# Mutating a minibinder against bacterial single-stranded DNA-binding protein

The target is a bacterial single-stranded DNA-binding protein.

Target sequence: MARSVNKVILVGNLGKDPEVRHLESGAAVANFPIATSESYKDRNSGELITNTDWHNIVLWRGLAEIAEKYLKKGDKVYIEGKIRNRSYQDQEGITKYITEIVGDNLVMMGKPETGAAGNHEGNSASGANPKVNEFTGESDDDDLPF

Starting binder sequence: SDLVERFYDAAERGDPSTLMPAIDLLIEIERRLRSPRLSRDLEEVIEAMYFEPGGERVLRRRRAEYRRAAQ

All structures and binding outcomes here are computed predictions, not measurements.

## Trial 1

Q: In the starting design, our first baseline, binder Tyr50 lies on helix 3 and only grazes target Arg84 and Val102. What does Tyr50Glu do?

A: Predicted affinity falls sharply, and the model cannot place the binder reliably. Such light contacts do not explain the loss, though a charge may be a poor substitute for an aromatic ring here.

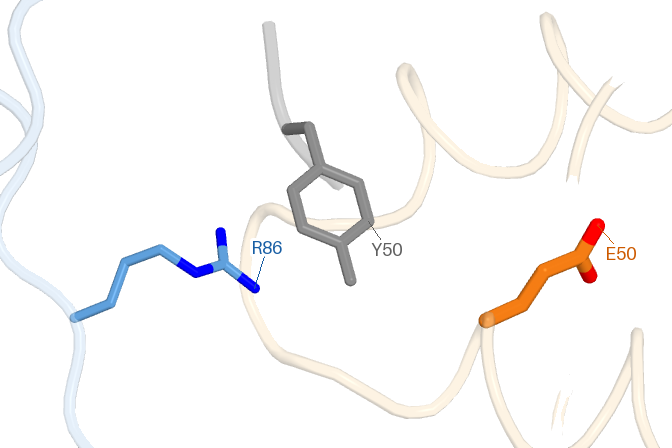
Tyr50Glu is laid onto the baseline pose near target Arg86, with the old side chain gray, the new one orange and target residues blue. Throughout, dashed lines are the polar contacts of just the one model drawn; the text goes by what most predictions agree on, which may be fewer bonds.

## Trial 2

Q: Binder Ile23, on helix 2, rests against target Arg21, Leu23 and Val29. Binder Glu47, on helix 3, touches and hydrogen-bonds to target Trp60 and forms a salt bridge with Arg61. How does Ile23Trp/Glu47Leu fare?

A: The pair is predicted to be very harmful, leaving no dependable pose. Tryptophan may be too bulky, and leucine cannot make polar bonds, but either could be responsible.

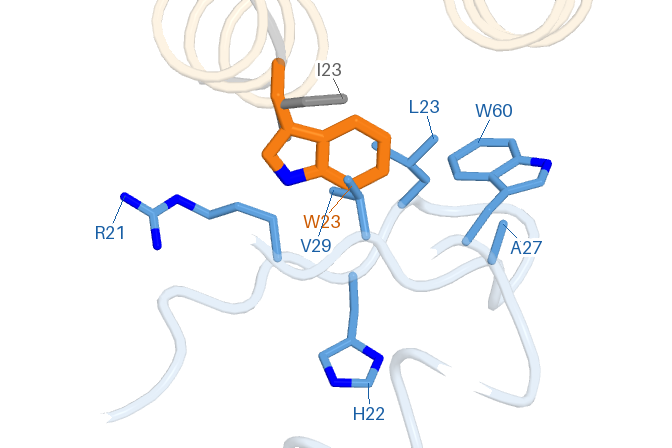
Ile23Trp is overlaid on the baseline pose among target Arg21, Leu23, Val29 and Trp60.

## Trial 3

Q: Binder Met20, on helix 2, lies across target Glu19, Arg21, Ala30 and Asn31, while binder Glu47 engages Trp60 and Arg61. What follows from Met20Gly/Glu47Thr?

A: By the model, this variant is far less likely to bind, and its placement is uncertain. Glycine removes the packing side chain and tends to loosen helices, while threonine may fall short of glutamate's partners. Their effects cannot be separated.

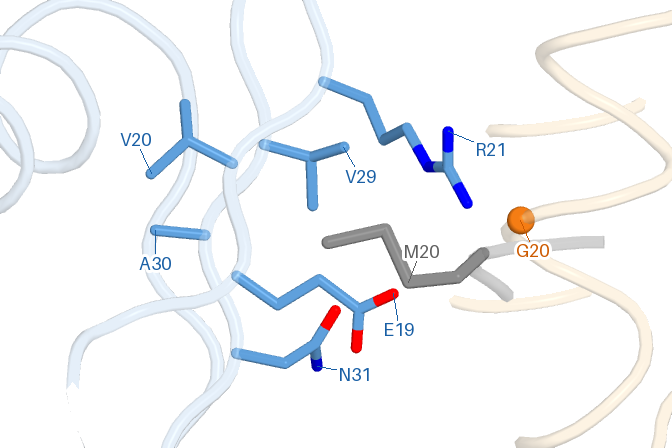
Met20Gly is shown beside target Glu19, Arg21, Ala30 and Asn31.

## Trial 4

Q: Binder Glu43, on helix 3, touches target Leu23 and Trp60, hydrogen-bonds to Ser25 and pairs with the charge of Arg61. What happens with Glu43Asp?

A: Predicted affinity drops steeply, and no trustworthy pose emerges. Aspartate keeps the charge but is one carbon shorter, so reach probably matters here.

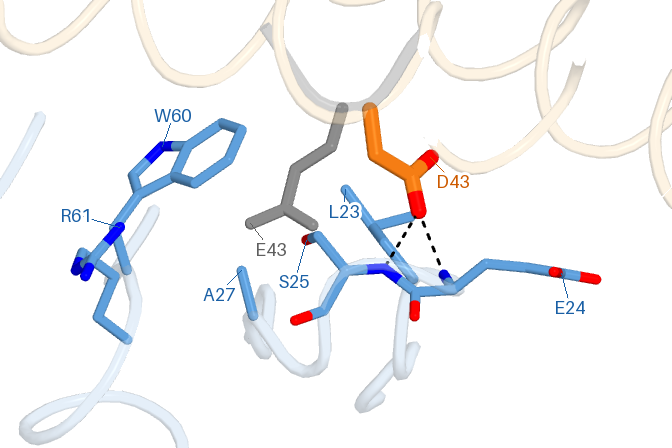
Glu43Asp is shown with target Leu23, Ser25, Trp60 and Arg61.

## Trial 5

Q: Binder Ala11, on helix 1, brushes target Arg86, and binder Asp24, on helix 2, forms a salt bridge with target Arg21. What is the effect of Ala11Glu/Asp24Gln?

A: The model finds binding much less likely and settles on no clear arrangement. Neutral glutamine cannot keep the salt bridge, a plausible cost, although the larger, charged residue at 11 may contribute.

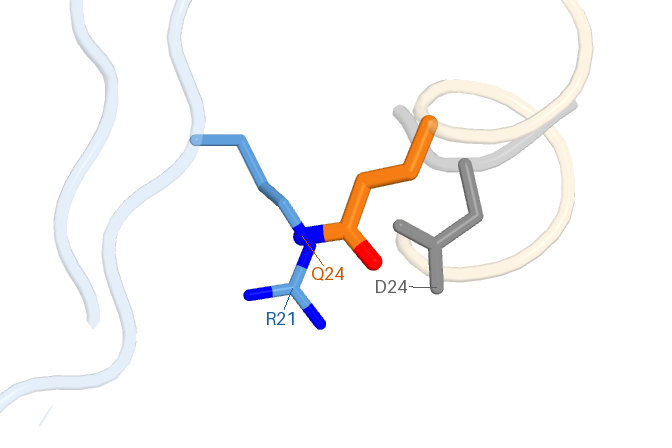
Asp24Gln is superimposed on the baseline pose next to target Arg21.

## Trial 6

Q: Two binder loop residues change together: Asp15, which leans on target Tyr88, and Pro53, which just reaches target Arg84. Where does Asp15Asn/Pro53Leu lead?

A: It is predicted to be strongly harmful, with the binder's position unresolved. The contacts offer little explanation; losing a charge or a rigid proline might alter the loops.

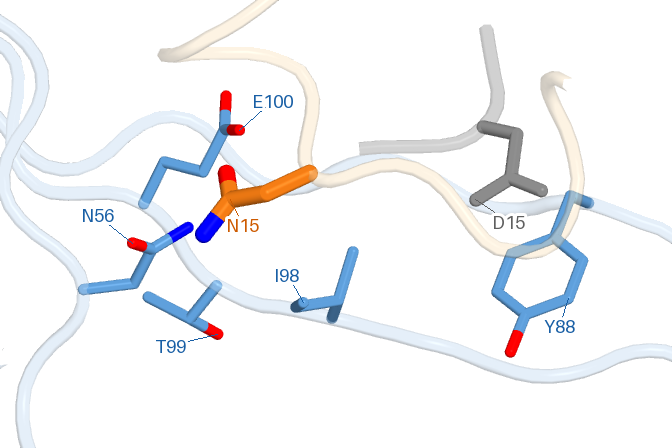
Asp15Asn is laid onto the baseline pose near target Tyr88, Ile98 and Glu100.

## Trial 7

Q: Binder Glu43 combines packing against target Leu23 and Trp60 with polar bonds to Ser25 and Arg61. How does Glu43Met compare?

A: Predicted affinity falls, though less than with aspartate, and the pose is again unreliable. Methionine offers length without the carboxylate, which suggests that both reach and a polar tip count.

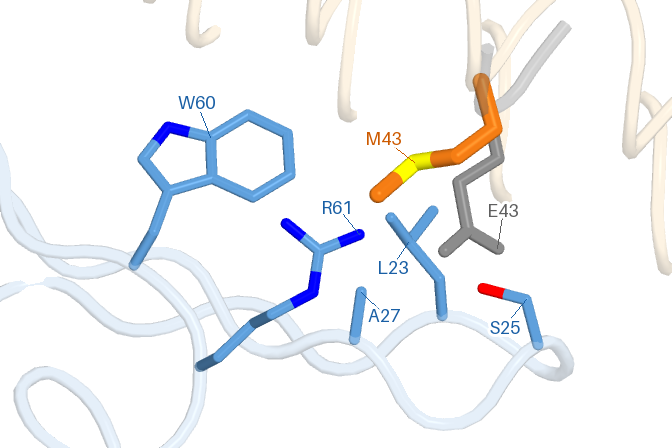
Glu43Met is shown among target Leu23, Ser25, Trp60 and Arg61.

## Trial 8

Q: On binder helix 2, Asp24 pairs with target Arg21. Binder Glu30 touches target Leu23 and Glu24, hydrogen-bonding to the latter's backbone despite their like charges. What does Asp24Asn/Glu30Ser do?

A: The variant is far less likely to bind, by the model, and lacks a convincing pose. Any relief from repulsion may be outweighed by the missing salt bridge, serine's short reach, or both.

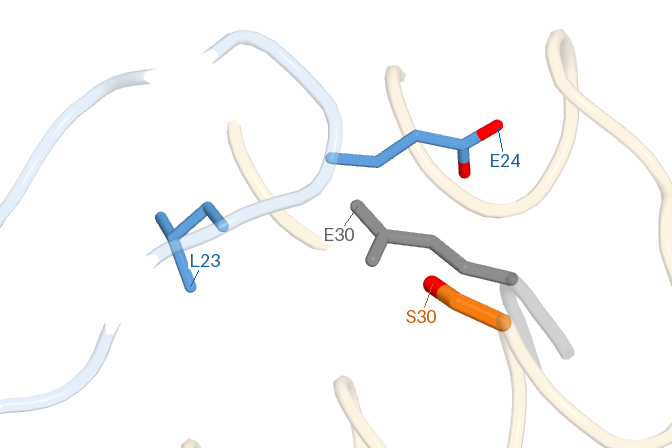
Glu30Ser is shown beside target Leu23 and Glu24.

## Trial 9

Q: Binder Met20 covers target Glu19, Arg21, Ala30 and Asn31, and binder Glu47 bonds to Trp60 and Arg61. What comes of Met20Tyr/Glu47Leu?

A: A large fall in predicted affinity follows, with no secure placement. A rigid ring may fit less well than flexible methionine. However, Glu47Leu also appears in trial 2 and could account for both losses.

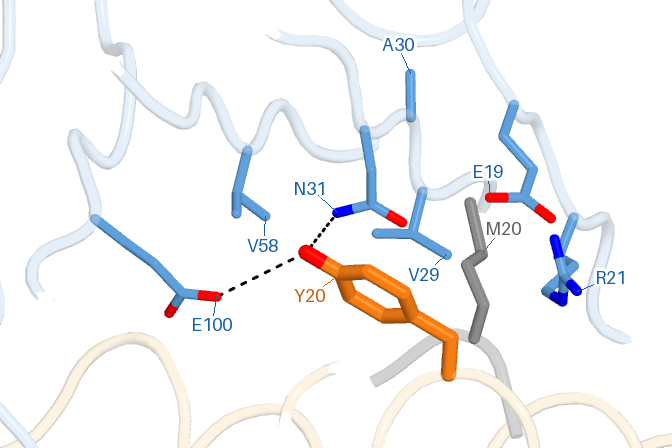
Met20Tyr is shown near target Glu19, Arg21, Val29 and Asn31.

## Trial 10

Q: Binder Ser39, on helix 3, makes only glancing contact with target Glu24. What does Ser39Leu change?

A: It is predicted to be harmful, and the docking becomes uncertain. A larger, greasy side chain may not suit this polar target loop, though the contacts say little.

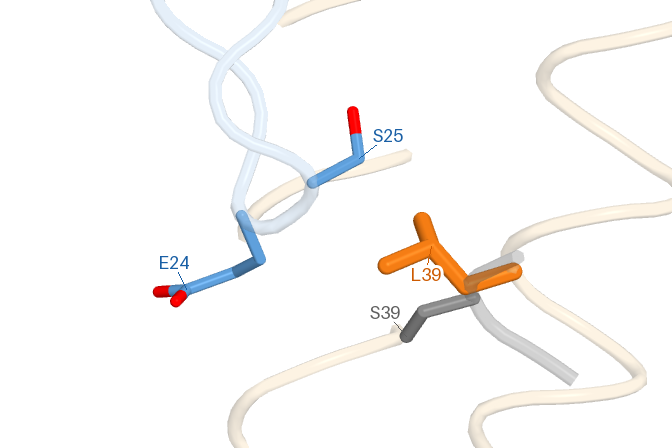
Ser39Leu is shown next to target Glu24 and Ser25.

## Trial 11

Q: In the loop before binder helix 2, Pro16 sits against target Tyr88, Ile98 and Glu100, while Ser17 has no consistent contact. How does Pro16Gly/Ser17Gly fare?

A: Predicted affinity rises, and this becomes the baseline. Gly16 makes no lasting contact, and Gly17 skims target Asn56, Arg86, Ile98 and Glu100. Binder Leu19 trades target Val29 and Val58 for Arg86, binder Tyr50 gains Val58, and binder Asp24 adds packing against Arg21. Binder Glu43 loses Trp60. A more flexible loop may let the binder settle differently, but neither glycine is tested alone.

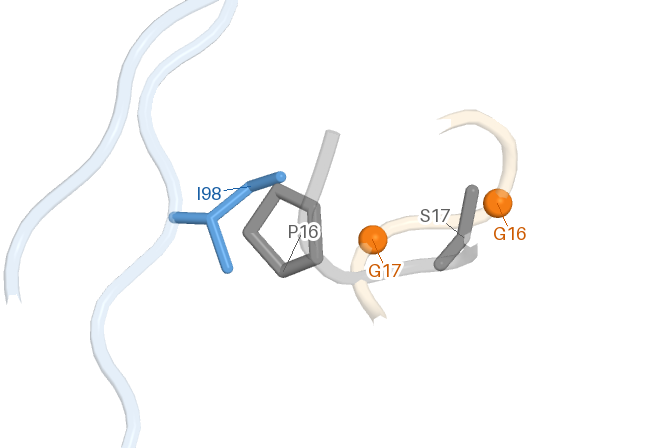
Pro16Gly/Ser17Gly is shown near target Ile98, with the old binder laid onto the new pose.

## Trial 12

Q: Binder Asp24 now packs against target Arg21 as well as pairing with it, and binder Glu30 still holds target Leu23 and Glu24. What happens with Asp24Lys/Glu30Pro?

A: By the model, binding is less likely, so the baseline stays. Lys24 finds a salt bridge with target Glu19 but sits against the like charge of Arg21. Pro30 keeps only its packing on target Glu24. Binder Leu19 and Tyr50 gain hydrogen bonds to target Glu100, apparently too little to offset repulsion, the lost bond at 30 or a proline-strained helix.

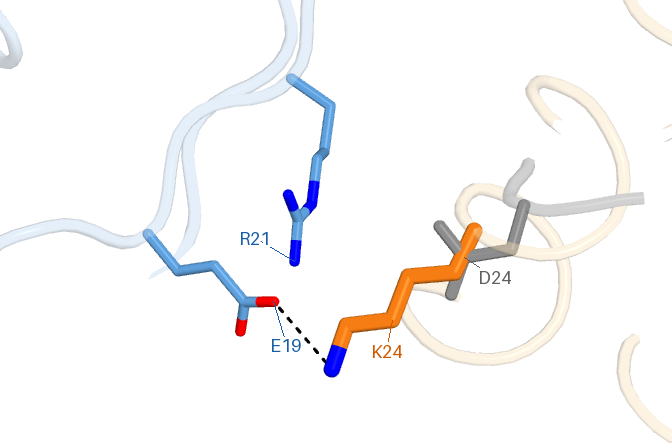
Asp24Lys is shown with target Glu19 and Arg21.

## Trial 13

Q: Binder Gly17 lightly touches target Asn56, Arg86, Ile98 and Glu100, and binder Ile23 rests on Arg21 and Val29. What is the result of Gly17Val/Ile23Phe?

A: The pair is predicted to be harmful and is dropped. Val17 keeps the same faint contacts, while Phe23 adds target Leu23 and Trp60. The extra contacts do not explain the decline; valine may restrict the loop, or the ring may crowd the interface.

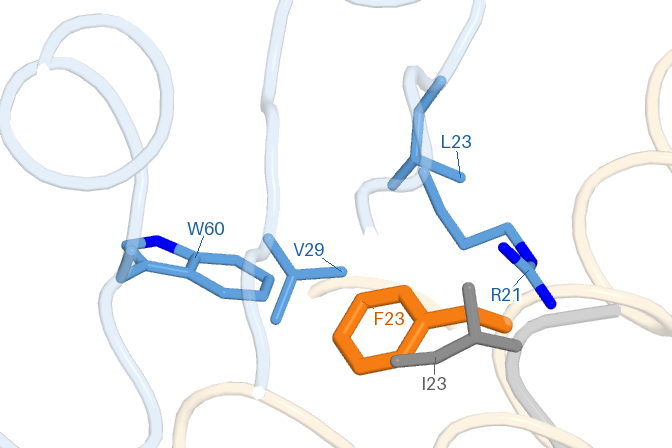
Ile23Phe is shown among target Arg21, Leu23, Val29 and Trp60.

## Trial 14

Q: Binder Glu47 lies against target Trp60 and forms a salt bridge with Arg61, while binder Glu52, in the loop after helix 3, hardly reaches target Arg84. What does Glu47Gln/Glu52Asp do?

A: The model rates it more likely to bind, and both mutations join the baseline. Gln47 keeps the Trp60 contact without the salt bridge, and Asp52 makes a backbone hydrogen bond to Arg84. Binder Tyr50 gains a hydrogen bond to target Glu100, while binder Asp24 loses its packing on Arg21. The charge at 47 thus seems dispensable here, perhaps because glutamine preserves length and polarity. Either mutation could supply the gain.

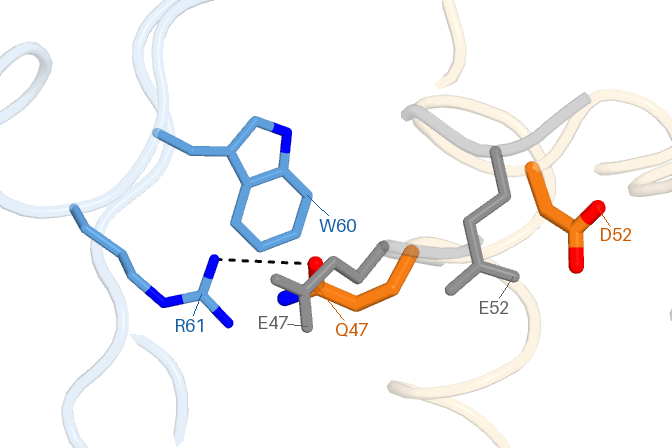
Glu47Gln/Glu52Asp is shown with target Trp60 and Arg61.

## Trial 15

Q: Binder Thr18, just before helix 2, has only fleeting contact with target Asn31, Asn56, Arg86, Ile98 and Glu100. How does Thr18Arg fare?

A: It is predicted to be helpful and enters the baseline. Arg18 lies against target Ile98, and the backbones of binder Gly16 and Gly17 now hydrogen-bond to target Tyr88 and Arg86, respectively. Binder Glu56 gains a hydrogen bond to target Ser87, while binder Arg13 leaves Tyr88 and binder Tyr50 leaves Glu100. Arginine's long hydrocarbon stem may anchor the loop where its backbone can pair with the target strand.

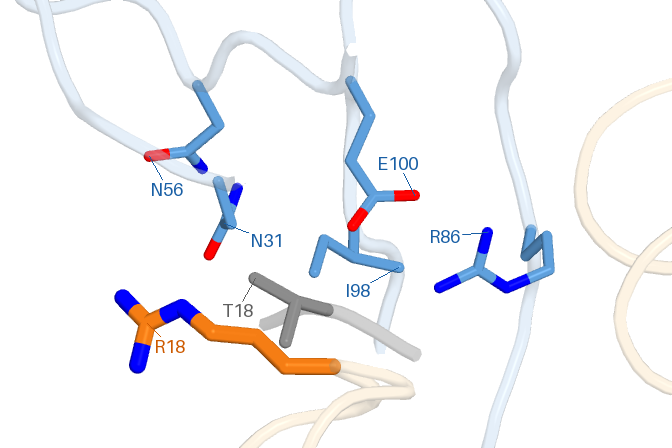
Thr18Arg is shown near target Asn31, Asn56, Arg86, Ile98 and Glu100.

## Trial 16

Q: In this baseline, binder Glu43 touches target Leu23 and hydrogen-bonds to Ser25. What follows from Glu43Ile?

A: Predicted affinity falls a long way, and the mutation is discarded. Ile43 retains Leu23 but cannot bond to Ser25. Binder Arg34 gains a salt bridge with target Glu24, but binder Tyr50 and Glu56 lose their hydrogen bonds to target Arg84 and Ser87. As with aspartate and methionine, the likely problem is the lack of a side chain that is both long and polar.

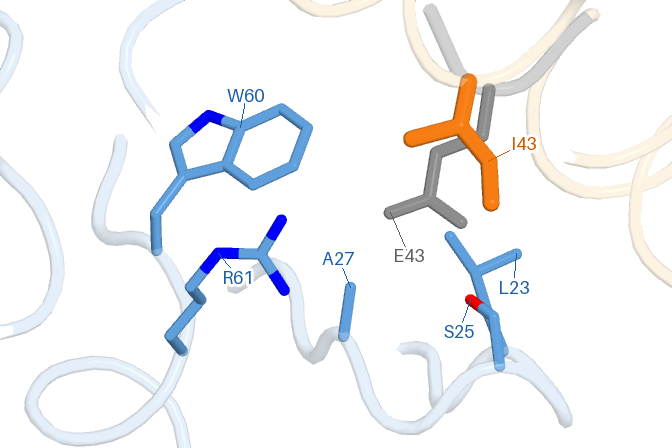
Glu43Ile is shown with target Leu23, Ser25, Trp60 and Arg61.

## The resulting design

The best design is the baseline from trial 15, carrying Pro16Gly/Ser17Gly/Thr18Arg/Glu47Gln/Glu52Asp. Its predicted affinity is far above that of the start, and its interface is modelled with confidence.

Final binder sequence: SDLVERFYDAAERGDGGRLMPAIDLLIEIERRLRSPRLSRDLEEVIQAMYFDPGGERVLRRRRAEYRRAAQ

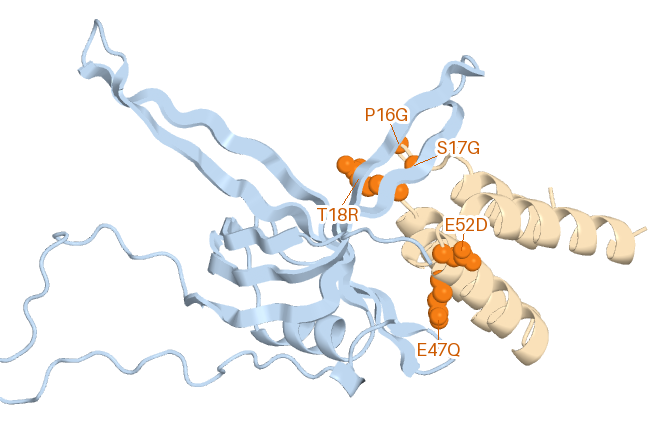
The final complex shows the target in pale blue, the binder in pale orange and side chains that differ from the start as orange spheres.

## What this target wants

The predictions favor a flexible binder loop at 16 and 17, whose backbone bonds to target Tyr88 and Arg86, followed by a long side chain such as Arg18 against target Ile98.

On helix 2, they favor keeping the nonpolar Leu19, Met20, Ile23, Leu26 and Ile27, which cover target Arg86 and the patch around Arg21, Leu23 and Val29. Binder Asp24 supplies a negative charge for target Arg21, and binder Glu30 reaches the backbone of target Glu24.

On helix 3, the clearest preference is glutamate at 43, long and polar enough to bond to target Ser25. Binder Ile46, Gln47, Tyr50 and Phe51 surround target Trp60. In the final model, Gln47 also hydrogen-bonds to target Arg61, and the backbones at 50 and 51 bond to target Arg84.

The predictions argue against shortening binder position 43 or making it nonpolar, and against glutamate at 50 or leucine at 39. With less certainty, since these mutations come only in pairs, they disfavor glycine or tyrosine at 20, aromatic rings at 23, loss of the acid at 24 or 30, and leucine or threonine at 47.